Engineer: The target is a bacterial DUF5678 domain-containing protein, or possibly one domain of it: MKWESIRQQYPNKWVLLEAIDAYSTDGRRIINKSSVVNYFNDSKEALTEYKELHKNAPDRELYVVHTSKQDLHVVERKWLGIRV

The starting design is a 66-residue minibinder: NPFPYVLVADVDGRELVVEADSPEEFLRLARARLEGWIAGTDDEIDRDAYENQISIVEEMAAEDAQ

Predicted starting complex, target first:
């Protein structure tokens, strides 16, 4: 789903998104399509599920965002503890 | 690269960049930045996002210590 469609379907919610179609340009991450893994009223519940999914599958591109935000702003992520 | 602990993240439309030599320094810098953002906002959604990011950074630092 595109971000505008997600905002319409899940108004005023915390959403846990997985990027389906995304690319990087100029240090930014552009998310063209996402799936909604879950939605919540409480940001702490969203965080709890995010942490569980990340622990089990660190390579999934997951985001916790609130649908009150008109634009989905994401920069490229580098994880803490990558040692190279 | 002299900074093995690097985070580049978007937190509610704000870019968080932290580079550090150790997990302890990383956590100190990240927490200080996010606490400053919390103090600078009266928006509940923004505050929740920043608080959640602190919890994420704390867990990331703890995972690296194992």
């Amino acid at each position: 789903m595109k971000w505008e469609s997600i905002r319409q379907q899940y108004p005023n919610k915390w959403v846990l998104l997985e990027a389906i179609d995304a690319y990087s340009t100029d240090g930014r991450r552009i998310i063209n399509k996402s799936s909604v893994v879950n939605y919540f009223n409480d940001s702490k519940e969203a965080l709890t599920e995010y942490k569980e999914l990340h622990k089990n599958a660190p390579d999934r591109e997951l985001y916790v965002v609130h649908t009150s935000k008109q634009d989905l702003h994401v920069v490229e992520r580098k994880w803490l503890g990558i040692r190279v | 690269n002299p900074f093995p602990y690097v985070l580049v993240a978007d937190v509610d439309g704000r870019e968080l960049v932290v580079e550090a030599d150790s997990p302890e320094e990383f956590l100190r810098l990240a927490r200080a930045r996010l606490e400053g953002w919390i103090a600078g906002t009266d928006d509940e959604i923004d505050r929740d996002a920043y608080e959640n990011q602190i919890s994420i950074v704390e867990e990331m630092a703890a995972e690296d210590a194992q």

How does it sit on the target?

Analyst: The structures and every change in binding discussed here are predictions, not measurements. The binder's first strand lies along the target, with Val8 against target Val75 and Asp10 against target His73, Val74 and Val75. In its second helix, Ile45 and Asp48 meet target Trp14, Asn52 and Ile56 meet target Leu47, and Glu59 forms a salt bridge with target Lys51. Binder Asp12 and Asp46 both pair with target Lys69.

Engineer: Binder Phe26, in the first helix, has no stable contact with the target. Does Phe26→Leu help or harm binding?

Analyst: Neither, really, in the prediction, so the starting design remains the current lead. Leu26 rests against target Trp79, as does binder Ala61, and binder Val6 gains a backbone hydrogen bond with target Leu80. These additions bring no evident benefit.

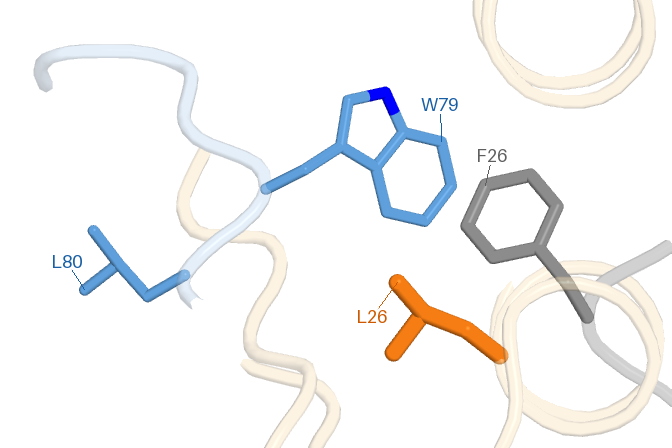
Phe26→Leu near target Trp79 and Leu80, with the old side chain gray, the new one orange and target residues blue. These views use one predicted model apiece and draw its polar contacts as dashes; the text follows the consensus of the predictions, so the two can differ.

Engineer: Binder Asp12 sits in a loop, salt-bridged to target Lys69. What does Asp12→Gln do to affinity?

Analyst: It leaves predicted affinity about where it was and is not kept. Gln12 only grazes target His66 and Lys69, and binder Asp64 loses its salt bridge to target Arg83. Neither charge pair seems essential.

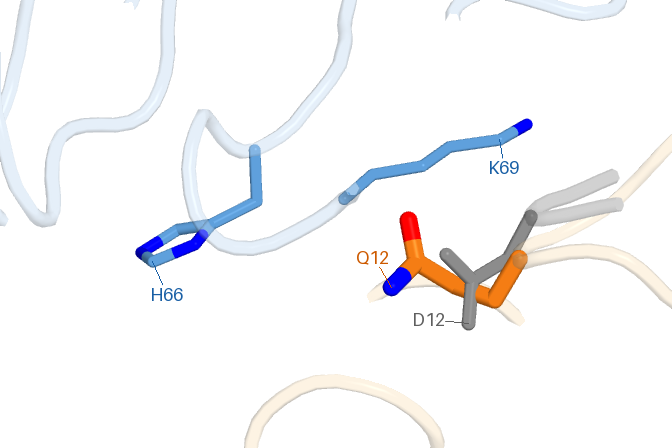
Asp12→Gln beside target His66 and Lys69.

Engineer: In the binder's second helix, Asn52 touches target Leu47 and hydrogen-bonds to the backbone of target Ser43. Is binding worse after Asn52→Ile?

Analyst: No, it is predicted to be better, and this variant becomes the current lead. Ile52 nestles against target Trp14, Leu47 and Val64. Among other adjustments, binder Ala9 meets target Val75 and binder Glu63 hydrogen-bonds to target His54. Covering a hydrophobic patch with a nonpolar side chain probably outweighs the lost hydrogen bond.

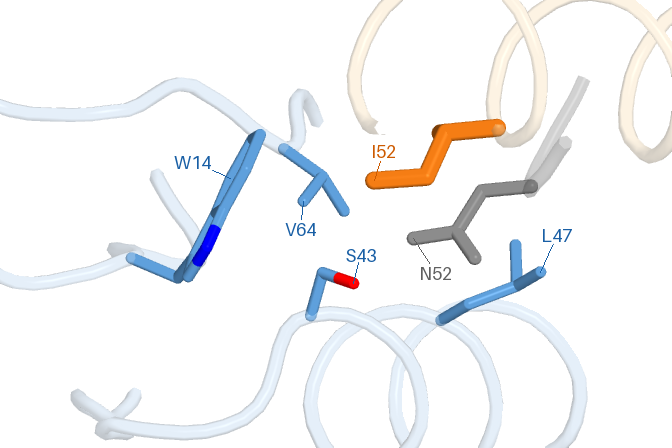
Asn52→Ile among target Trp14, Ser43, Leu47 and Val64.

Engineer: Further along that helix, Glu59 now lies against target His54. Does Glu59→Asp undermine what the current lead does well?

Analyst: No, its modelled binding keeps pace, and the lead stands. The shorter Asp59 forms a salt bridge with target Lys51, while binder Glu63 loses one with target Arg77. The gain and loss may cancel.

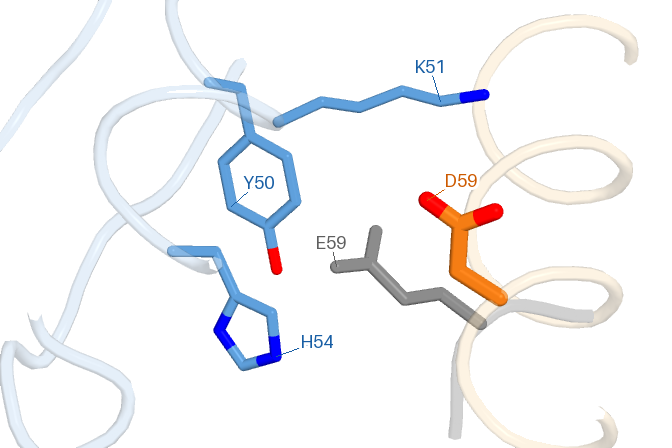
Glu59→Asp near target Tyr50, Lys51 and His54.

Engineer: Binder Val8, on the first strand, touches target Gly27, and Met60, in the second helix, touches target Arg77. Does Val8→Thr/Met60→Lys weaken or strengthen the grip?

Analyst: Neither, the computed grip is essentially unchanged, and the pair is set aside. The binder shifts position, Thr8 merely brushes target Glu76, and Lys60 finds no lasting partner. Binder Glu63 also loses its bridge to target Arg77. The contacts do not explain why this costs so little.

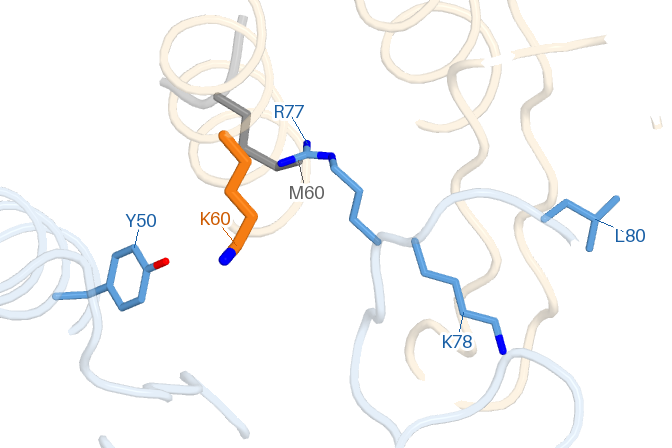
Met60→Lys with target Tyr50, Arg77, Lys78 and Leu80.

Engineer: Binder Ile52 covers target Trp14, Leu47 and Val64, while binder Glu59 meets target His54. How would you categorise Ile52→Trp/Glu59→Asn?

Analyst: As affinity-reducing in the prediction, so neither is kept. Trp52 contacts target Tyr50, Tyr63 and Val64, Asn59 stays against His54, and binder Ser55 leaves target Leu47. Tryptophan may be too large for the space isoleucine fills, though the two substitutions cannot be judged separately.

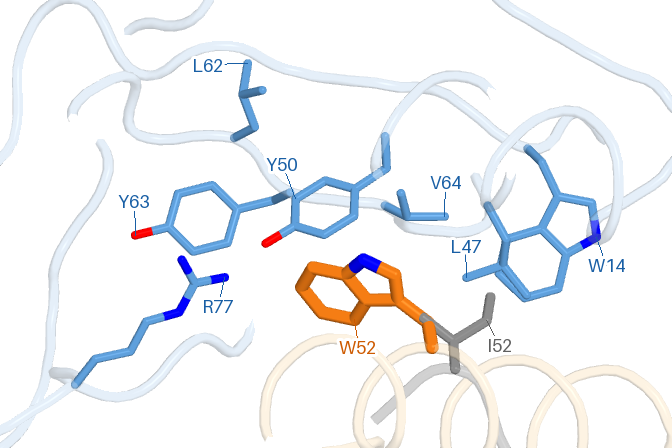
Ile52→Trp among target Trp14, Leu47, Tyr50, Tyr63 and Val64.

Engineer: Val6, on the binder's first strand, skims target Lys78 and Leu80, while Ala61, in its second helix, has no stable contact. Does Val6→Leu/Ala61→Leu help or harm?

Analyst: Neither, by the prediction, and the lead is unchanged. Leu6 settles against target Leu80, Leu61 still has no partner, and binder Glu63 loses its bridge to target Arg77. The extra hydrophobic bulk may bury too little surface to matter.

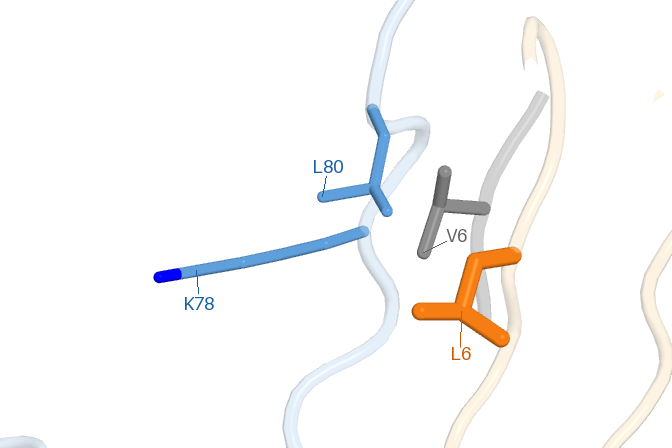
Val6→Leu beside target Lys78 and Leu80.

Engineer: Back at binder Glu59, which leans on target His54, what does Glu59→Ile do to affinity?

Analyst: It raises predicted affinity, and Ile59 joins Ile52 in the current lead. Ile59 lies against target Lys51, although binder Met60 and Glu63 lose their contacts with target Arg77. Lysine has a long hydrocarbon stem beneath its charge, which plausibly suits a compact nonpolar neighbour.

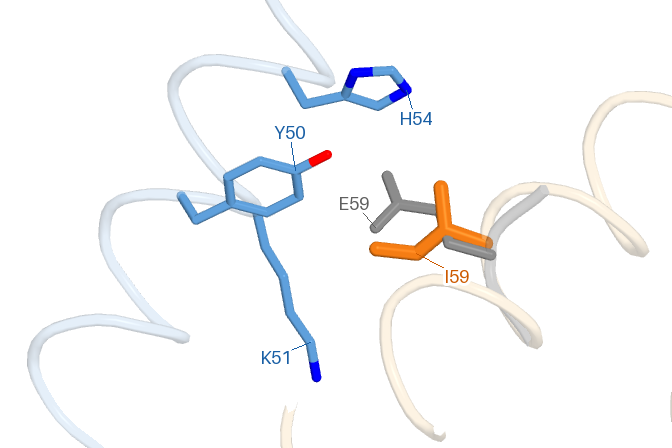
Glu59→Ile near target Tyr50, Lys51 and His54.

Engineer: In this lead, binder Asp12 touches target Lys69 without a salt bridge. Does Asp12→Gln make a worse binder here?

Analyst: No, it is expected to bind about the same, so Asp12 stays. Gln12 also touches Lys69, and binder Ile52 picks up target Ser43. The loop apparently does not need a negative charge at this position.

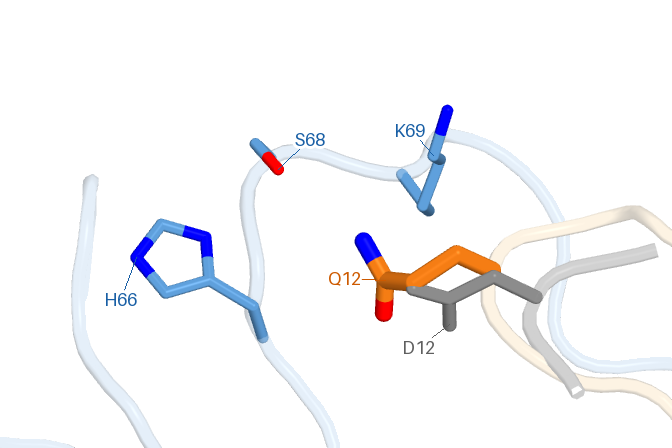
Asp12→Gln with target His66, Ser68 and Lys69.

Engineer: Ile56, in the binder's second helix, contacts target Tyr50 and Arg77. Does Ile56→Tyr undermine the current lead?

Analyst: No, it keeps pace in predicted binding without replacing the lead. Tyr56 retains target Tyr50 and hydrogen-bonds to the backbone of target Val64, while binder Ile59 moves from target Lys51 to Tyr50. This looks like an even exchange.

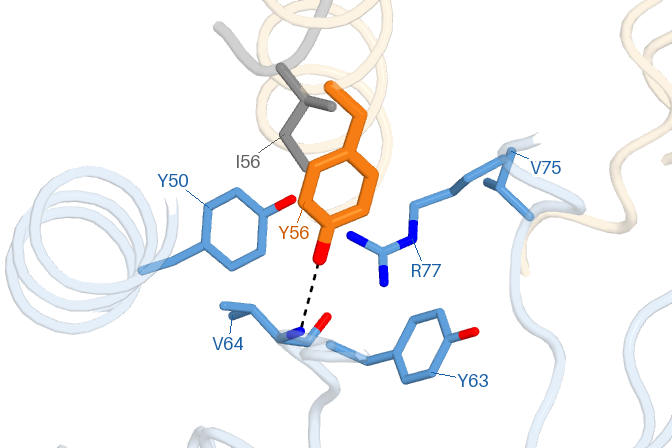
Ile56→Tyr among target Tyr50, Val64 and Arg77.

Engineer: Leu7, on the binder's first strand, rests against target Arg77. Does Leu7→Met weaken or strengthen the grip?

Analyst: Neither, the modelled grip hardly changes, and Leu7 stays. Met7 only brushes target Val75 and Glu76. New contacts from binder Val6 to target Gly81 and from binder Gln53 to target Val75 may compensate.

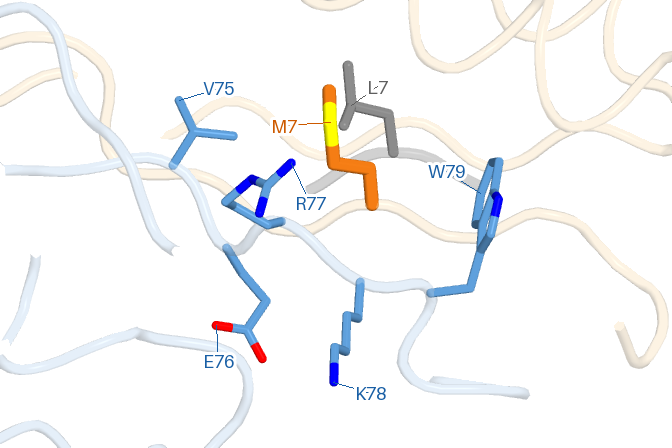
Leu7→Met alongside target Val75, Glu76 and Arg77.

Engineer: Ile45, in the binder's second helix, sits against target Trp14 and His66. Is Ile45→Lys affinity-enhancing, affinity-reducing or affinity-neutral?

Analyst: Affinity-reducing, as computed, so it is dropped. Lys45 keeps His66 but loses Trp14, and binder Ile52 comes away from target Leu47. A flexible, charged side chain probably covers this hydrophobic area less well than branched isoleucine.

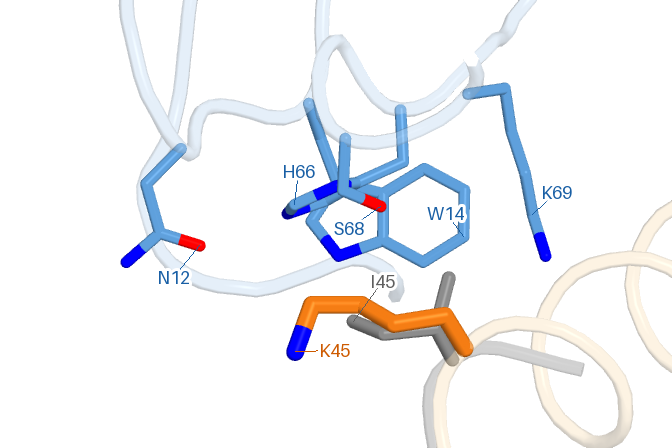
Ile45→Lys near target Trp14, His66 and Lys69.

Engineer: Binder Val8 touches target Val75 in the current lead. Does Val8→Tyr help or harm binding?

Analyst: Neither, really, according to the prediction, and it is not adopted. Tyr8 reaches target Gly27 and makes a backbone hydrogen bond with target Glu76, while binder Phe26 loses the contact it has in this lead with target Trp79. There seems to be room for a ring, but no net reward.

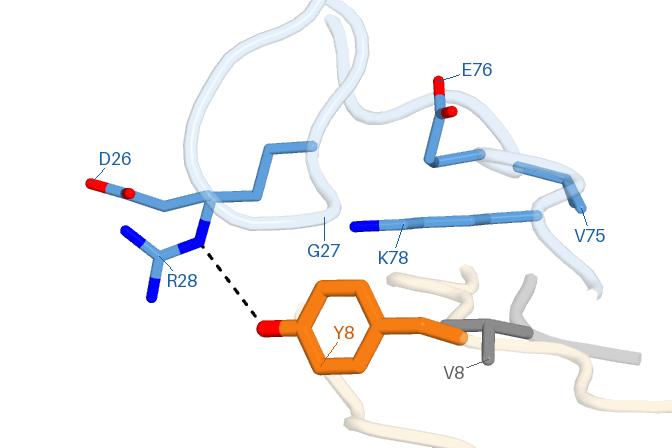
Val8→Tyr with target Gly27, Val75 and Glu76.

Engineer: With binder Phe26 resting on target Trp79, what does Phe26→Tyr do to affinity?

Analyst: It raises computed affinity, so Tyr26 is carried into the current lead. The ring still meets Trp79, and binder Met60 regains target Arg77. The added hydroxyl shows no hydrogen bond to the target, so the contacts leave the gain largely unexplained.

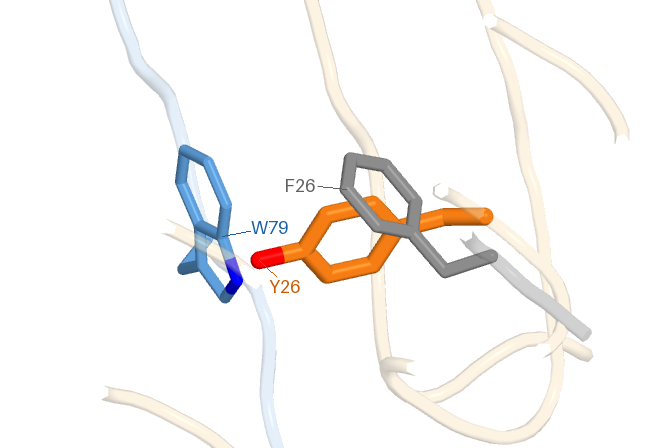
Phe26→Tyr beside target Trp79.

Engineer: Binder Ile59 lies against target Lys51. Is the binder worse than the current lead after Ile59→Tyr?

Analyst: Yes, it is predicted to bind far worse, and Ile59 stays. Tyr59 presses against target His54 and hydrogen-bonds to it and to the backbone of target Lys55. Other contacts appear too, but binder Glu63 loses target His54 and binder Asp12 loses target Lys69. The large ring may displace Glu63 while abandoning Lys51, a cost its new hydrogen bonds apparently cannot repay.

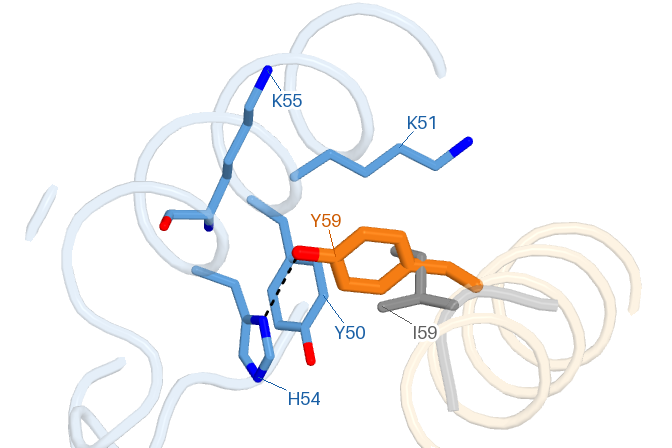
Ile59→Tyr among target Tyr50, Lys51, His54 and Lys55.

Engineer: Binder Asp12 is salt-bridged to target Lys69 in this lead, and binder Met60 touches target Arg77. Does Asp12→Gln/Met60→Phe undermine that arrangement?

Analyst: No, it builds on it, with better predicted binding, and both enter the current lead. Gln12 touches Lys69 without the salt bridge, and Phe60 lies against Arg77. Aromatic rings often pair well with arginine, and Asp12→Gln alone is neutral in earlier leads. That suggests a role for Phe60, but no variant isolates it.

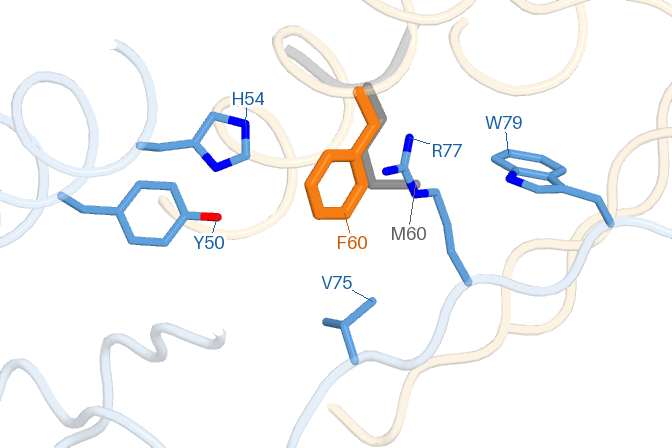
Met60→Phe near target Tyr50, His54, Arg77 and Trp79.

Engineer: Gly13, in a binder loop, just grazes target His73. Does Gly13→Leu weaken or strengthen the grip?

Analyst: It weakens the modelled grip and is not kept. Leu13 finds no stable partner, and the binder shifts. Despite new contacts elsewhere, binder Val8 loses its backbone bond to target Glu76, and binder Asp10 leaves target His73. Glycine can adopt backbone angles unfavorable for leucine, so it may allow a turn that keeps the strands aligned.

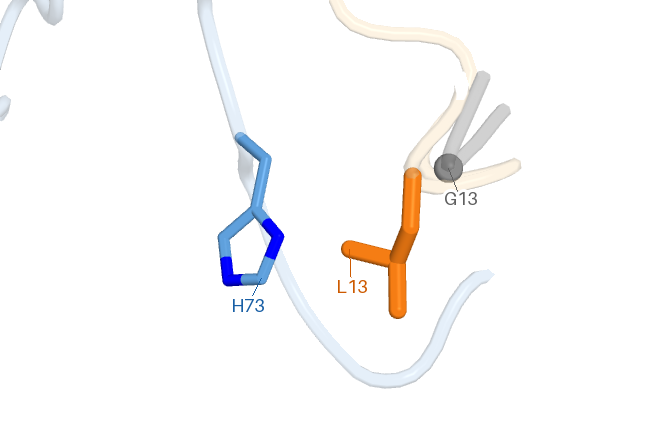
Gly13→Leu beside target His73.

Engineer: Binder Val8 has that backbone hydrogen bond with target Glu76 in the current lead. How would you categorise Val8→Phe?

Analyst: As affinity-neutral in the prediction, so Val8 remains. Phe8 preserves the bond and adds contacts with target Gly27 and Arg28. Together with the tyrosine result, this suggests that side-chain size matters little here.

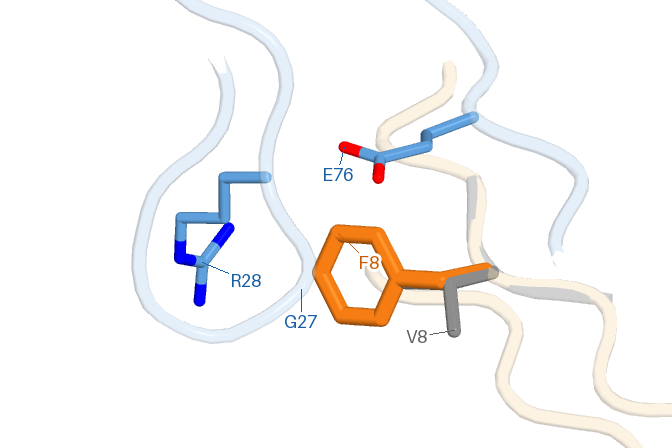
Val8→Phe with target Gly27, Arg28 and Glu76.

Engineer: Next door on the binder strand, Ala9 sits against target Val75. Does Ala9→Phe help or harm?

Analyst: Neither, as modelled, and Ala9 stays. Phe9 only skims Val75, and binder Asp10 loses its hydrogen bond to target His73. The ring seems to find no pocket to fill.

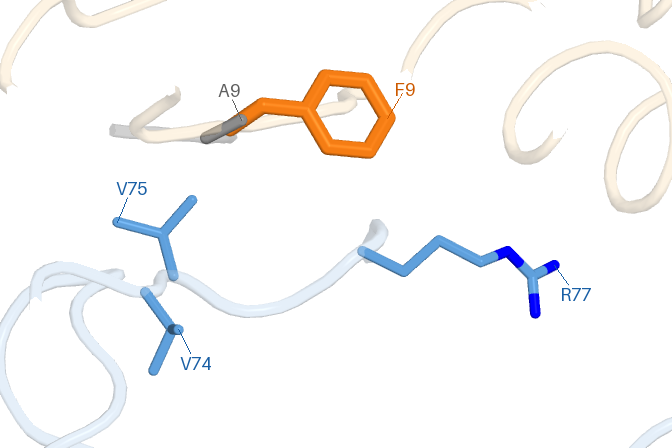
Ala9→Phe near target Val74, Val75 and Arg77.

Engineer: Which design comes out best overall?

Analyst: The one carrying Asp12→Gln/Phe26→Tyr/Asn52→Ile/Glu59→Ile/Met60→Phe. It is predicted to bind far better than the starting design, and its interface is modelled with confidence.

Its sequence is: NPFPYVLVADVQGRELVVEADSPEEYLRLARARLEGWIAGTDDEIDRDAYEIQISIVEIFAAEDAQ

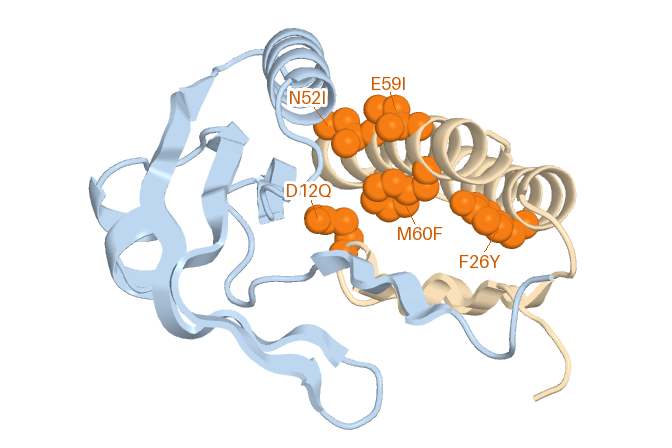
The whole final complex, with the target pale blue, the binder pale orange and side chains that differ from the start as orange spheres.

Engineer: What does this target want from a binder?

Analyst: The predictions favor a paired strand alongside a helix with a well-fitted hydrophobic face. Binder Pro4, Val6, Val8 and Asp10 make backbone hydrogen bonds with target Leu80, Lys78, Glu76 and Val74, respectively. The larger side chains tried along this stretch bring no gain, so preserving the pairing, and Gly13 in the following loop, appears more useful.

On the helix, they favor isoleucine at binder position 45 against target Trp14 and His66, at 52 against target Trp14, Leu47 and Val64, and at 59 against target Lys51. Tyrosine suits position 26 beside target Trp79, and phenylalanine at 60 against target Arg77 is favored in combination with Gln12. Polar contacts border this core, with binder Asp46, Asp48, Glu63 and Asp64 meeting target Lys69, Ser43, His54 and Arg77, respectively.

The predictions argue against lysine at binder position 45, leucine at 13, tryptophan at 52 combined with asparagine at 59, and especially tyrosine at 59. They favor side chains sized to their patch of the target, leaving the neighbouring contacts intact.